# Reading a nanobody interface, one mutant at a time

A glutamate on a helix sat in the middle of this binding site, within reach of all three loops of a nanobody. It belonged to our target, a DUF1871 domain-containing protein from Microbacterium.

The target sequence: MQTSSPPRSLSPAALRVRAILWEWDPIGVRDIGDGWPDDEYDDLIIPILEALASGPALDELAADLRTVIEVDYGLPSPDGCHDVAALLLRLGD

The starting nanobody: QLQLVESGGGLVQAGGSMRLSCAASRNIEHYLNGWHRQAPGKQRELVAKITRYRTDYADSVKGRFTISRDNTKNTVYLQMNSLKVEDTAVYYCAATDLLEYEDYWGQGTQVTVSS

Folding the sequences together gives this model.
């Protein structure tokens, strides 16, 4: 499946990453309002796909996730990076 | 459309070194960049890949080849040291758009390692 509902033509892998990001909700915004909240974290999709494509070990990917949130986006240290990294690694294989 | 142009291939003696370059027509920082090779009668194989996080190599070239990238020049490099006859192949530069799952390839450059 090449794309689904969004006009951005996201690949199936990108859509699964979006879904995982939405469930993880590292900033805590899922319950804020109406509209299409499942794209709130779309700016993180590319960095996460890049990390996955680099072939990381679990601990490396968890660190990559923390770095993206804290360093690249200047946000508080998120909870759950190891659990999310485990889910993401199953997408890669 | 992203265009990739390889250069730097040619003939080299075993034990020698060679550097391949891949110039991209636009910024490729957020792509998965890689070098692949195909020897006659063999399947194309991944040699090296790079993202902003790390590099990775095929076991057959680990320790001898180094992939790098200069984002200010939109160029990916493959430094090949301690070359072996088995490294003889056409080498292809690749860039993958991970959002749309689209691959872009150069036309390839021949590397021939003579004993």
């Amino acid at each position: 499946m090449q794309t689904s509902s969004p006009p951005r033509s996201l690949s199936p892998a990108a859509l699964r990453v979006r879904a995982i990001l939405w469930e993880w909700d590292p900033i805590g915004v899922r319950d804020i309002g109406d509209g299409w909240p499942d794209d709130e974290y779309d700016d993180l999709i590319i960095p996460i796909l890049e990390a996955l494509a680099s072939g990381p070990a679990l601990d490396e990917l968890a660190a990559d996730l923390r770095t993206v949130i804290e360093v690249d986006y200047g946000l508080p240290s998120p909870d759950g990076c190891h659990d999310v990294a485990a889910l993401l690694l199953r997408l890669g294989d | 459309q992203l265009q990739l142009v390889e250069s730097g291939g040619g003939l080299v003696q075993a034990g020698g070194s060679m550097r391949l370059s891949c110039a991209a027509s636009r910024n490729i920082e957020h792509y998965l960049n890689g070098w692949h090779r195909q020897a006659p009668g063999k399947q194309r194989e991944l040699v090296a890949k790079i993202t902003r996080y790390r590099t990775d190599y095929a076991d057959s070239v680990k320790g001898r080849f180094t992939i790098s990238r200069d984002n200010t020049k939109n160029t990916v490099y493959l430094q090949m040291n301690s070359l072996k006859v088995e490294d003889t192949a056409v080498y292809y530069c690749a860039a993958t758009d991970l959002l749309e799952y689209e691959d872009y390839w150069g036309q390839g450059t021949q590397v021939t390692v003579s004993s």

That glutamate was Glu50, numbering each chain sequentially rather than by an antibody scheme. The binder's CDR1 met it through His30. CDR2 laid Tyr53 beside it, flanked by arginines that paired with the target's Asp72 and Asp64, while CDR3 contributed Leu98 and Leu99.

All structures and effects of mutations here were computed, not measured. Each mutant was made from, and compared with, the best design up to that point, which we will call the template.

## 1. L98I

The L98I substitution reduced predicted affinity for the target. In CDR3, Leu98 had rested against the target's Leu49, Glu50 and Ala53, and with isoleucine there was no reliable model of the complex. Branching closer to the backbone may have fitted this helix poorly.

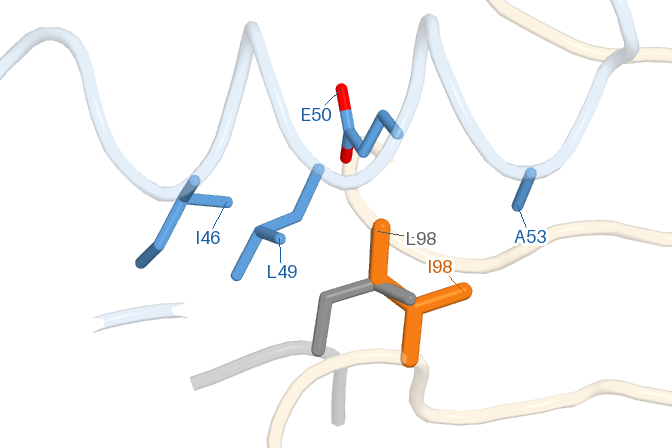
L98I, with the old side chain in gray, the new one in orange, and target residues Ile46, Leu49, Glu50 and Ala53 in blue. Throughout, dashed lines are the polar contacts of just the one model drawn; a bond that most other predictions lack is treated as absent in the text.

## 2. L99M

In the L99M variant, the modelled interaction was weakened. The binder's Leu99 had touched the target's Ile46 while its backbone hydrogen-bonded to Ser11. The mutant could not be placed with confidence. Methionine offers the same backbone groups, so leucine's compact, forked shape probably mattered.

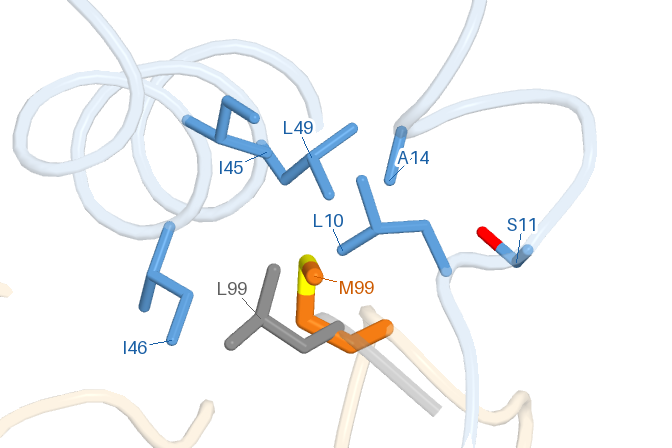
L99M among the target's Leu10, Ser11, Ile45 and Ile46.

## 3. H30P

The binder bearing H30P was predicted to stick less well than the template. His30 had leaned on the target's Ile46 and hydrogen-bonded to Glu50. Proline cannot donate that bond and restricts the backbone, so it may have distorted CDR1, though no dependable pose emerged to show this.

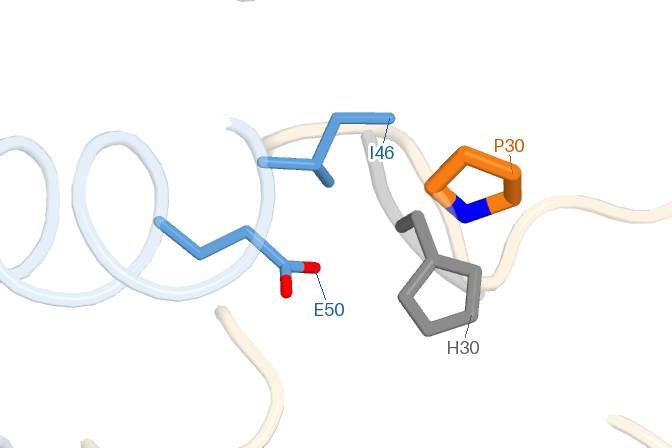
H30P laid onto the earlier design's pose, near the target's Ile46 and Glu50.

## 4. Y53F+E100V

The prediction marked Y53F+E100V as probably a better binder, and it became the template. Without the hydroxyl, the binder's Phe53 lost a hydrogen bond to the backbone of the target's Pro47, yet still lay against Pro47, Glu50, Ala51, Asp64 and Val68. In CDR3, Val100 removed a charge at the fringe, Leu98 gained a backbone hydrogen bond to the target's Ser11, and Leu99 reached the target's Leu10. Either mutation could have been responsible.

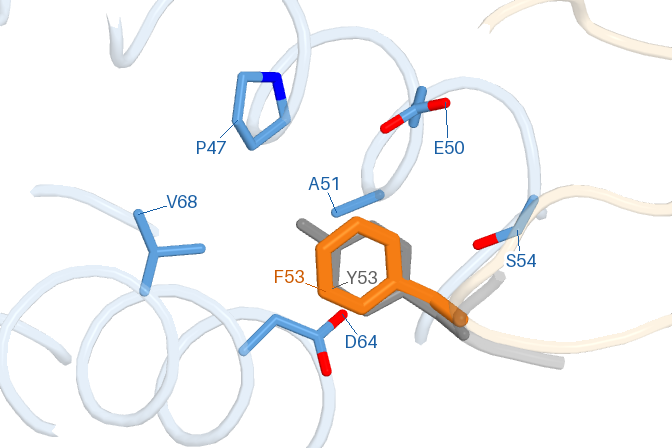
Y53F against the target's Pro47, Glu50, Ala51, Asp64 and Val68.

## 5. F53L+R54L

The F53L+R54L substitutions sharply reduced computed affinity, leaving no trustworthy pose. CDR2 gave up both its aromatic ring and Arg54, which had formed a salt bridge with the target's Asp64 and a hydrogen bond to its Ser54. A leucine side chain can make neither bond, but the two losses could not be separated.

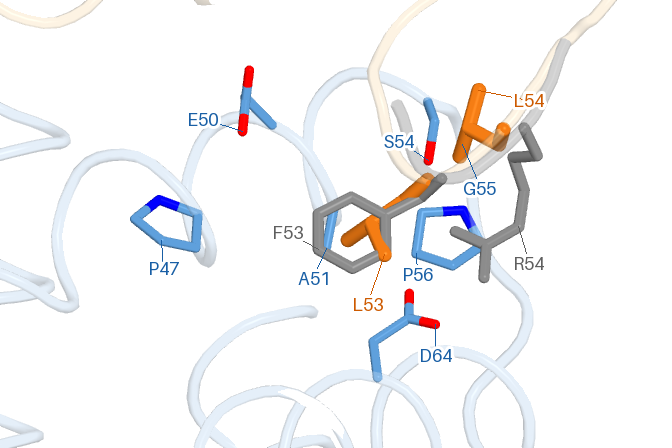
F53L+R54L superimposed on the earlier pose, beside the target's Pro47, Ser54 and Asp64.

## 6. H30G+Y101D

In the H30G+Y101D variant, the predicted interaction was strengthened, and both mutations were carried forward. The binder's Gly30 only grazed the target's Ile46, where histidine had packed, and Asp101 in CDR3 scarcely met the target's Ser11, like the tyrosine before it. The binder's Leu98 even lost its backbone hydrogen bond to that serine. These contacts did not explain the gain.

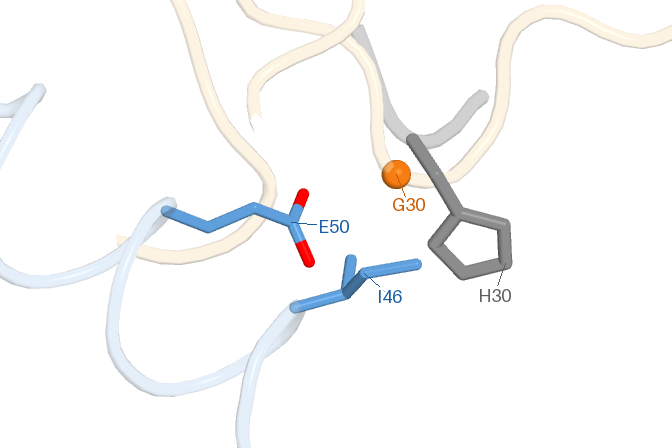
H30G next to the target's Ile46 and Glu50.

## 7. F53M+D97A

The binder bearing F53M+D97A was expected to hold the target less well than the template. Its Met53 kept the target's Glu50, Ala51 and Asp64 but let go of Pro47 and Val68, and nearby polar contacts rearranged. Binder position 97 had no lasting contact either way. Losing the ring's broad face seemed the likelier cause, although D97A might have affected CDR3 indirectly.

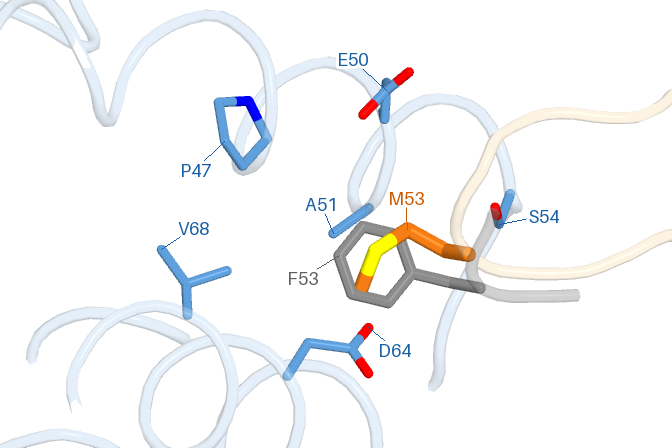
F53M with the target's Pro47, Glu50, Ala51, Asp64 and Val68.

## 8. T51K+F53R

By prediction, T51K+F53R was probably a far worse binder. In CDR2, Thr51 had hydrogen-bonded to the backbone of the target's Glu50, and Phe53 had covered a largely nonpolar patch. No convincing complex emerged. Despite the acidic residues nearby, long, positively charged side chains may have been hard to accommodate so close to the helix.

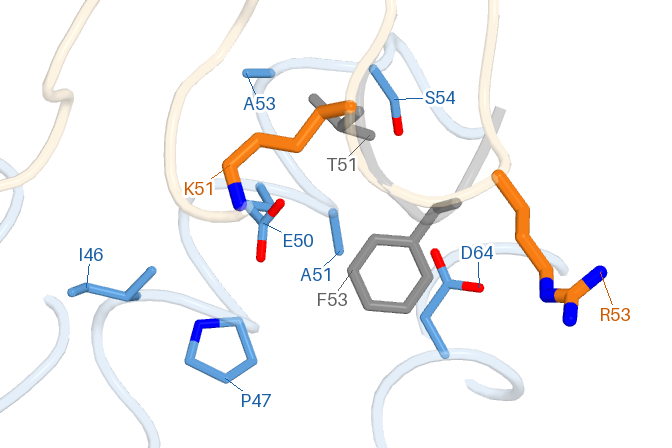
T51K+F53R placed on the earlier pose, near the target's Pro47, Glu50, Ser54 and Asp64.

## 9. F53I

The F53I substitution greatly reduced predicted affinity, and the binder's placement became uncertain. Here the mutation stood alone, so we can say that hydrophobicity was not enough. A short, branched side chain presumably could not stretch from the target's Pro47 to Val68 as the flat ring had.

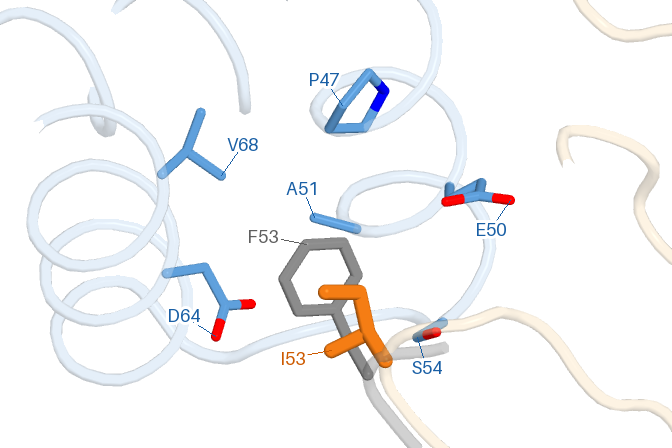
F53I facing the target's Pro47, Ala51, Asp64 and Val68.

## 10. T51N+R54E

In the T51N+R54E variant, the computed interaction was severely weakened, with no credible pose to inspect. The binder's Arg54 had paired with the target's Asp64, so a glutamate there would be expected to meet repulsion. Asparagine may also have disturbed the close fit of the binder's Thr51 against the target's Glu50 and Ser54.

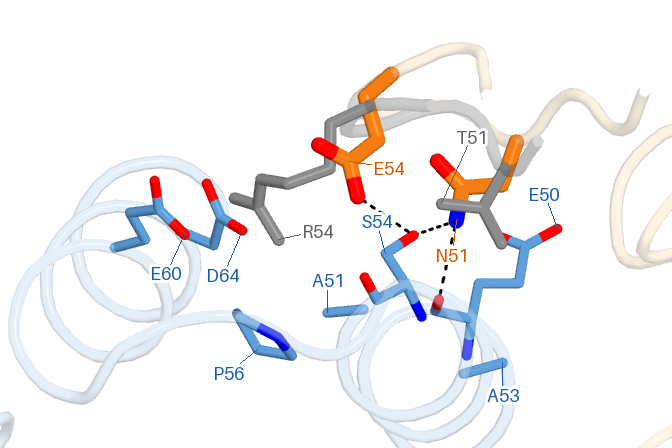
T51N+R54E beside the target's Glu50, Ser54, Glu60 and Asp64.

## 11. G30H+Y31M

The binder bearing G30H+Y31M was predicted to stick about as well as the template, which stayed in place. Both CDR1 positions only brushed the target, before and after. Elsewhere, the binder's Arg54 reached the target's Glu60, and its Leu98 regained the hydrogen bond to the target's Ser11, without net benefit. Histidine's harmless return cautioned against crediting glycine alone for mutant 6.

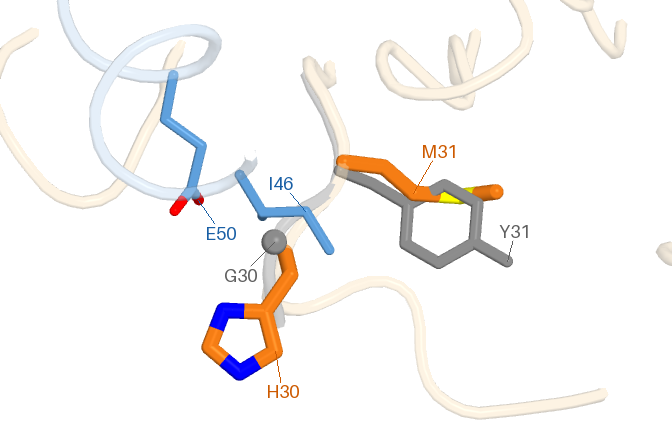
G30H+Y31M near the target's Ile46 and Glu50.

## 12. F53L+L99N

The modelling flagged F53L+L99N as probably a much poorer binder. The binder's Leu99 had nestled against the target's Leu10, Ile45 and Ile46 and hydrogen-bonded through its backbone to Ser11, whereas polar Asn99 hardly reached the target. The whole pose shifted, with the binder's Leu53 now on the target's Pro47, Ile48, Asp64 and Val68. Altering two hydrophobic anchors together plausibly let the nanobody slide.

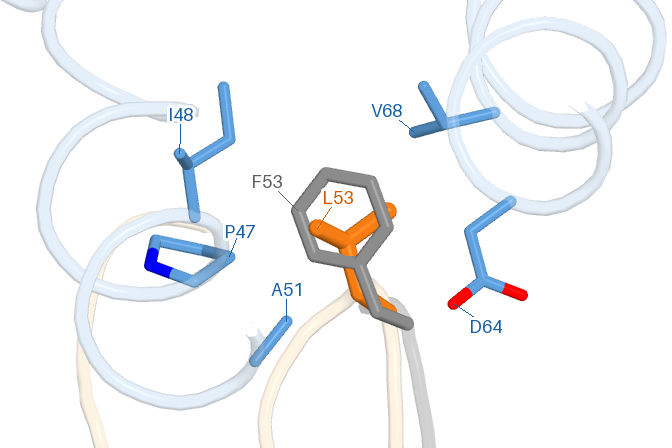
F53L with the old binder laid onto the new pose, by the target's Pro47, Ile48, Asp64 and Val68.

## 13. G30N+D101N

The G30N+D101N substitutions lowered predicted affinity. The binder's Asn30 settled on the target's Ile46, while its Asn101 stayed peripheral. Over in CDR2, Thr51 lost its hydrogen bond to the target's backbone, and Arg52 traded its salt bridge with the target's Asp72 for one with Glu50. That rearrangement may have been costly, but neither mutation could be singled out.

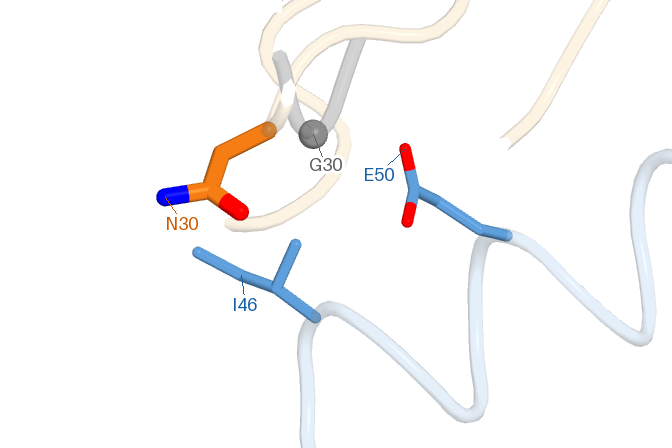
G30N alongside the target's Ile46 and Glu50.

## 14. D56N

In the D56N variant, the modelled interaction was strengthened, and this mutant became the template. Asp56 in CDR2 had only skimmed the target's Ser54. Asparagine hydrogen-bonded to that residue's backbone, although the binder's Thr51 stopped packing there. An amide can donate a hydrogen bond where a carboxylate cannot, and shedding a negative charge near an acidic surface may also have helped.

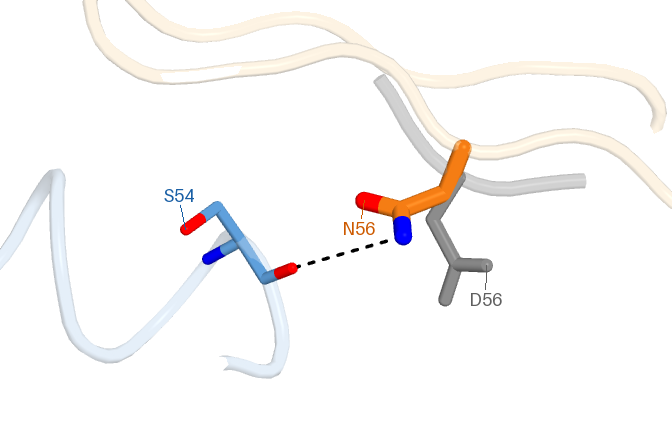
D56N beside the target's Ser54.

## 15. Y31M+D103E

The binder bearing Y31M+D103E was expected to stick about as well as the template, and neither mutation was kept. Its position 31 stayed in glancing contact with the target's Glu50, and position 103 in CDR3 found no steady partner. Both apparently lay too far out for these changes to matter.

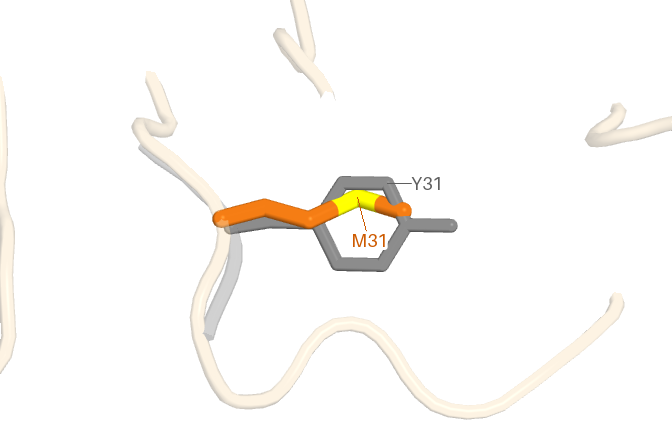
Y31M, with no target residue close enough to be drawn.

## 16. G30I

On the computed evidence, G30I was probably a worse binder. Its Ile30 made only faint contact with the target's Ile46. The binder's Asn56 gained packing on the target's Ser54, but its Leu32 and Leu98 both came off the target's Ala53, and its Thr51 lost the hydrogen bond to the target's backbone. A stiff, branched residue in CDR1 may have nudged the neighboring loops out of place.

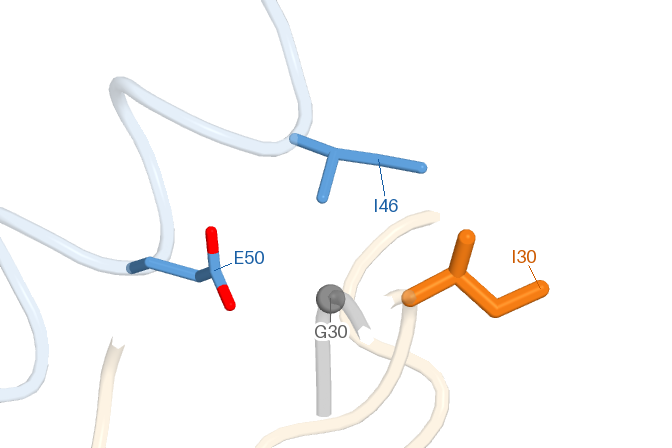
G30I near the target's Ile46 and Glu50.

## 17. F53N+V100S

The F53N+V100S substitutions cut predicted affinity steeply. Of the target patch once covered by the ring, the binder's Asn53 held only Ala51, adding a hydrogen bond to its backbone. The binder's Ser100 remained marginal, which suggested that the lost ring mattered more. New salt bridges, from the binder's Arg52 and Asp97 to the target's Glu50 and Arg8 respectively, did not compensate.

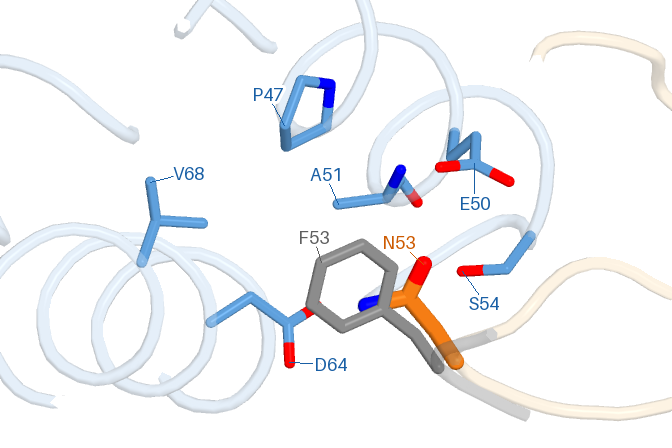
F53N among the target's Pro47, Glu50, Ala51, Asp64 and Val68.

## 18. L32W+R52L

In the L32W+R52L variant, the predicted interaction was greatly weakened, and no pose could be trusted. The binder's Leu32 had touched the target's Ala53, and its Arg52 had lain across the target's Glu50 while pairing with Asp72. Tryptophan may have crowded the helix, and leucine could not form the salt bridge. Either might account for the result.

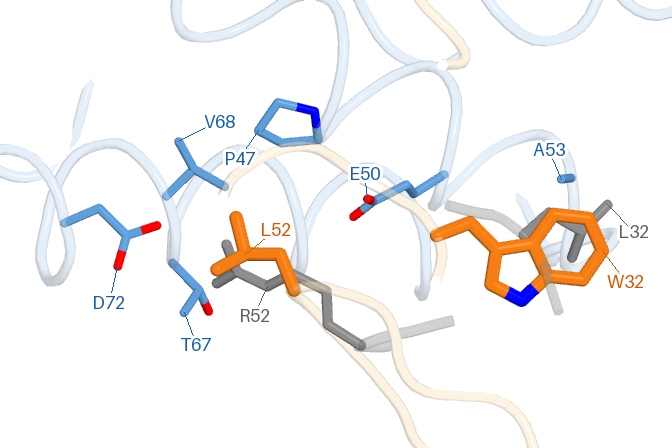
L32W+R52L with the target's Glu50, Ala53, Val68 and Asp72.

## What this target wanted from a binder

The best design overall was mutant 14, carrying H30G+Y53F+D56N+E100V+Y101D. It was predicted to bind far better than the starting nanobody, although confidence in its modelled interface was only moderate.

Its sequence: QLQLVESGGGLVQAGGSMRLSCAASRNIEGYLNGWHRQAPGKQRELVAKITRFRTNYADSVKGRFTISRDNTKNTVYLQMNSLKVEDTAVYYCAATDLLVDEDYWGQGTQVTVSS

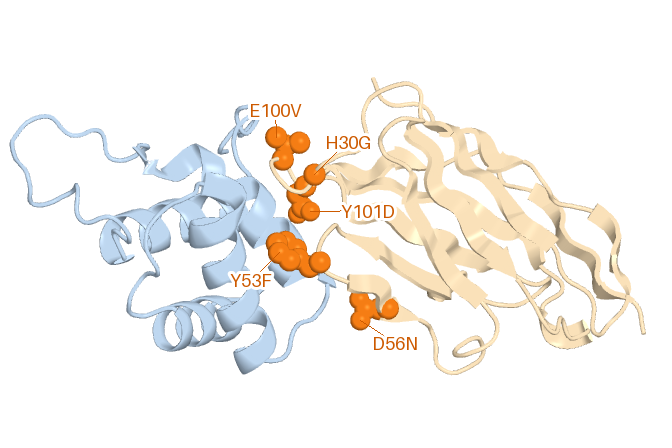
The whole final complex, with the target in pale blue, the binder in pale orange and the side chains that differ from the start as orange spheres.

The predictions favored a flat aromatic ring at binder position 53, spanning the target's helical surface from Pro47 to Val68. Phenylalanine filled that role in the best design, and every mutant with a nonaromatic residue there fared worse, though only isoleucine was tested alone. They also favored leucines at binder positions 98 and 99, the first on the target's Leu49, Glu50 and Ala53, the second on Leu10, Ile45 and Ile46 with its backbone bonded to Ser11. Even conservative replacements cost predicted affinity.

Around those anchors, the favored binder offered Arg52 and Arg54 to the target's Asp72 and Asp64, and used Lys49, Thr51 and Asn56 to hydrogen-bond to the target's backbone. Its Leu32 rested on the target's Ala53. Of these, only Asn56 had its benefit isolated. Binder positions 31 and 103 tolerated the changes tried, while Val100 and Asp101 arrived in successful pairs with their own contributions unresolved.

The predictions argued against proline or isoleucine at binder position 30 and, less directly, against removing either arginine or adding bulk at positions 32 and 51. Above all, they favored keeping the ring and the two CDR3 leucines seated, with polar side chains around them matched to the target's acids and exposed backbone.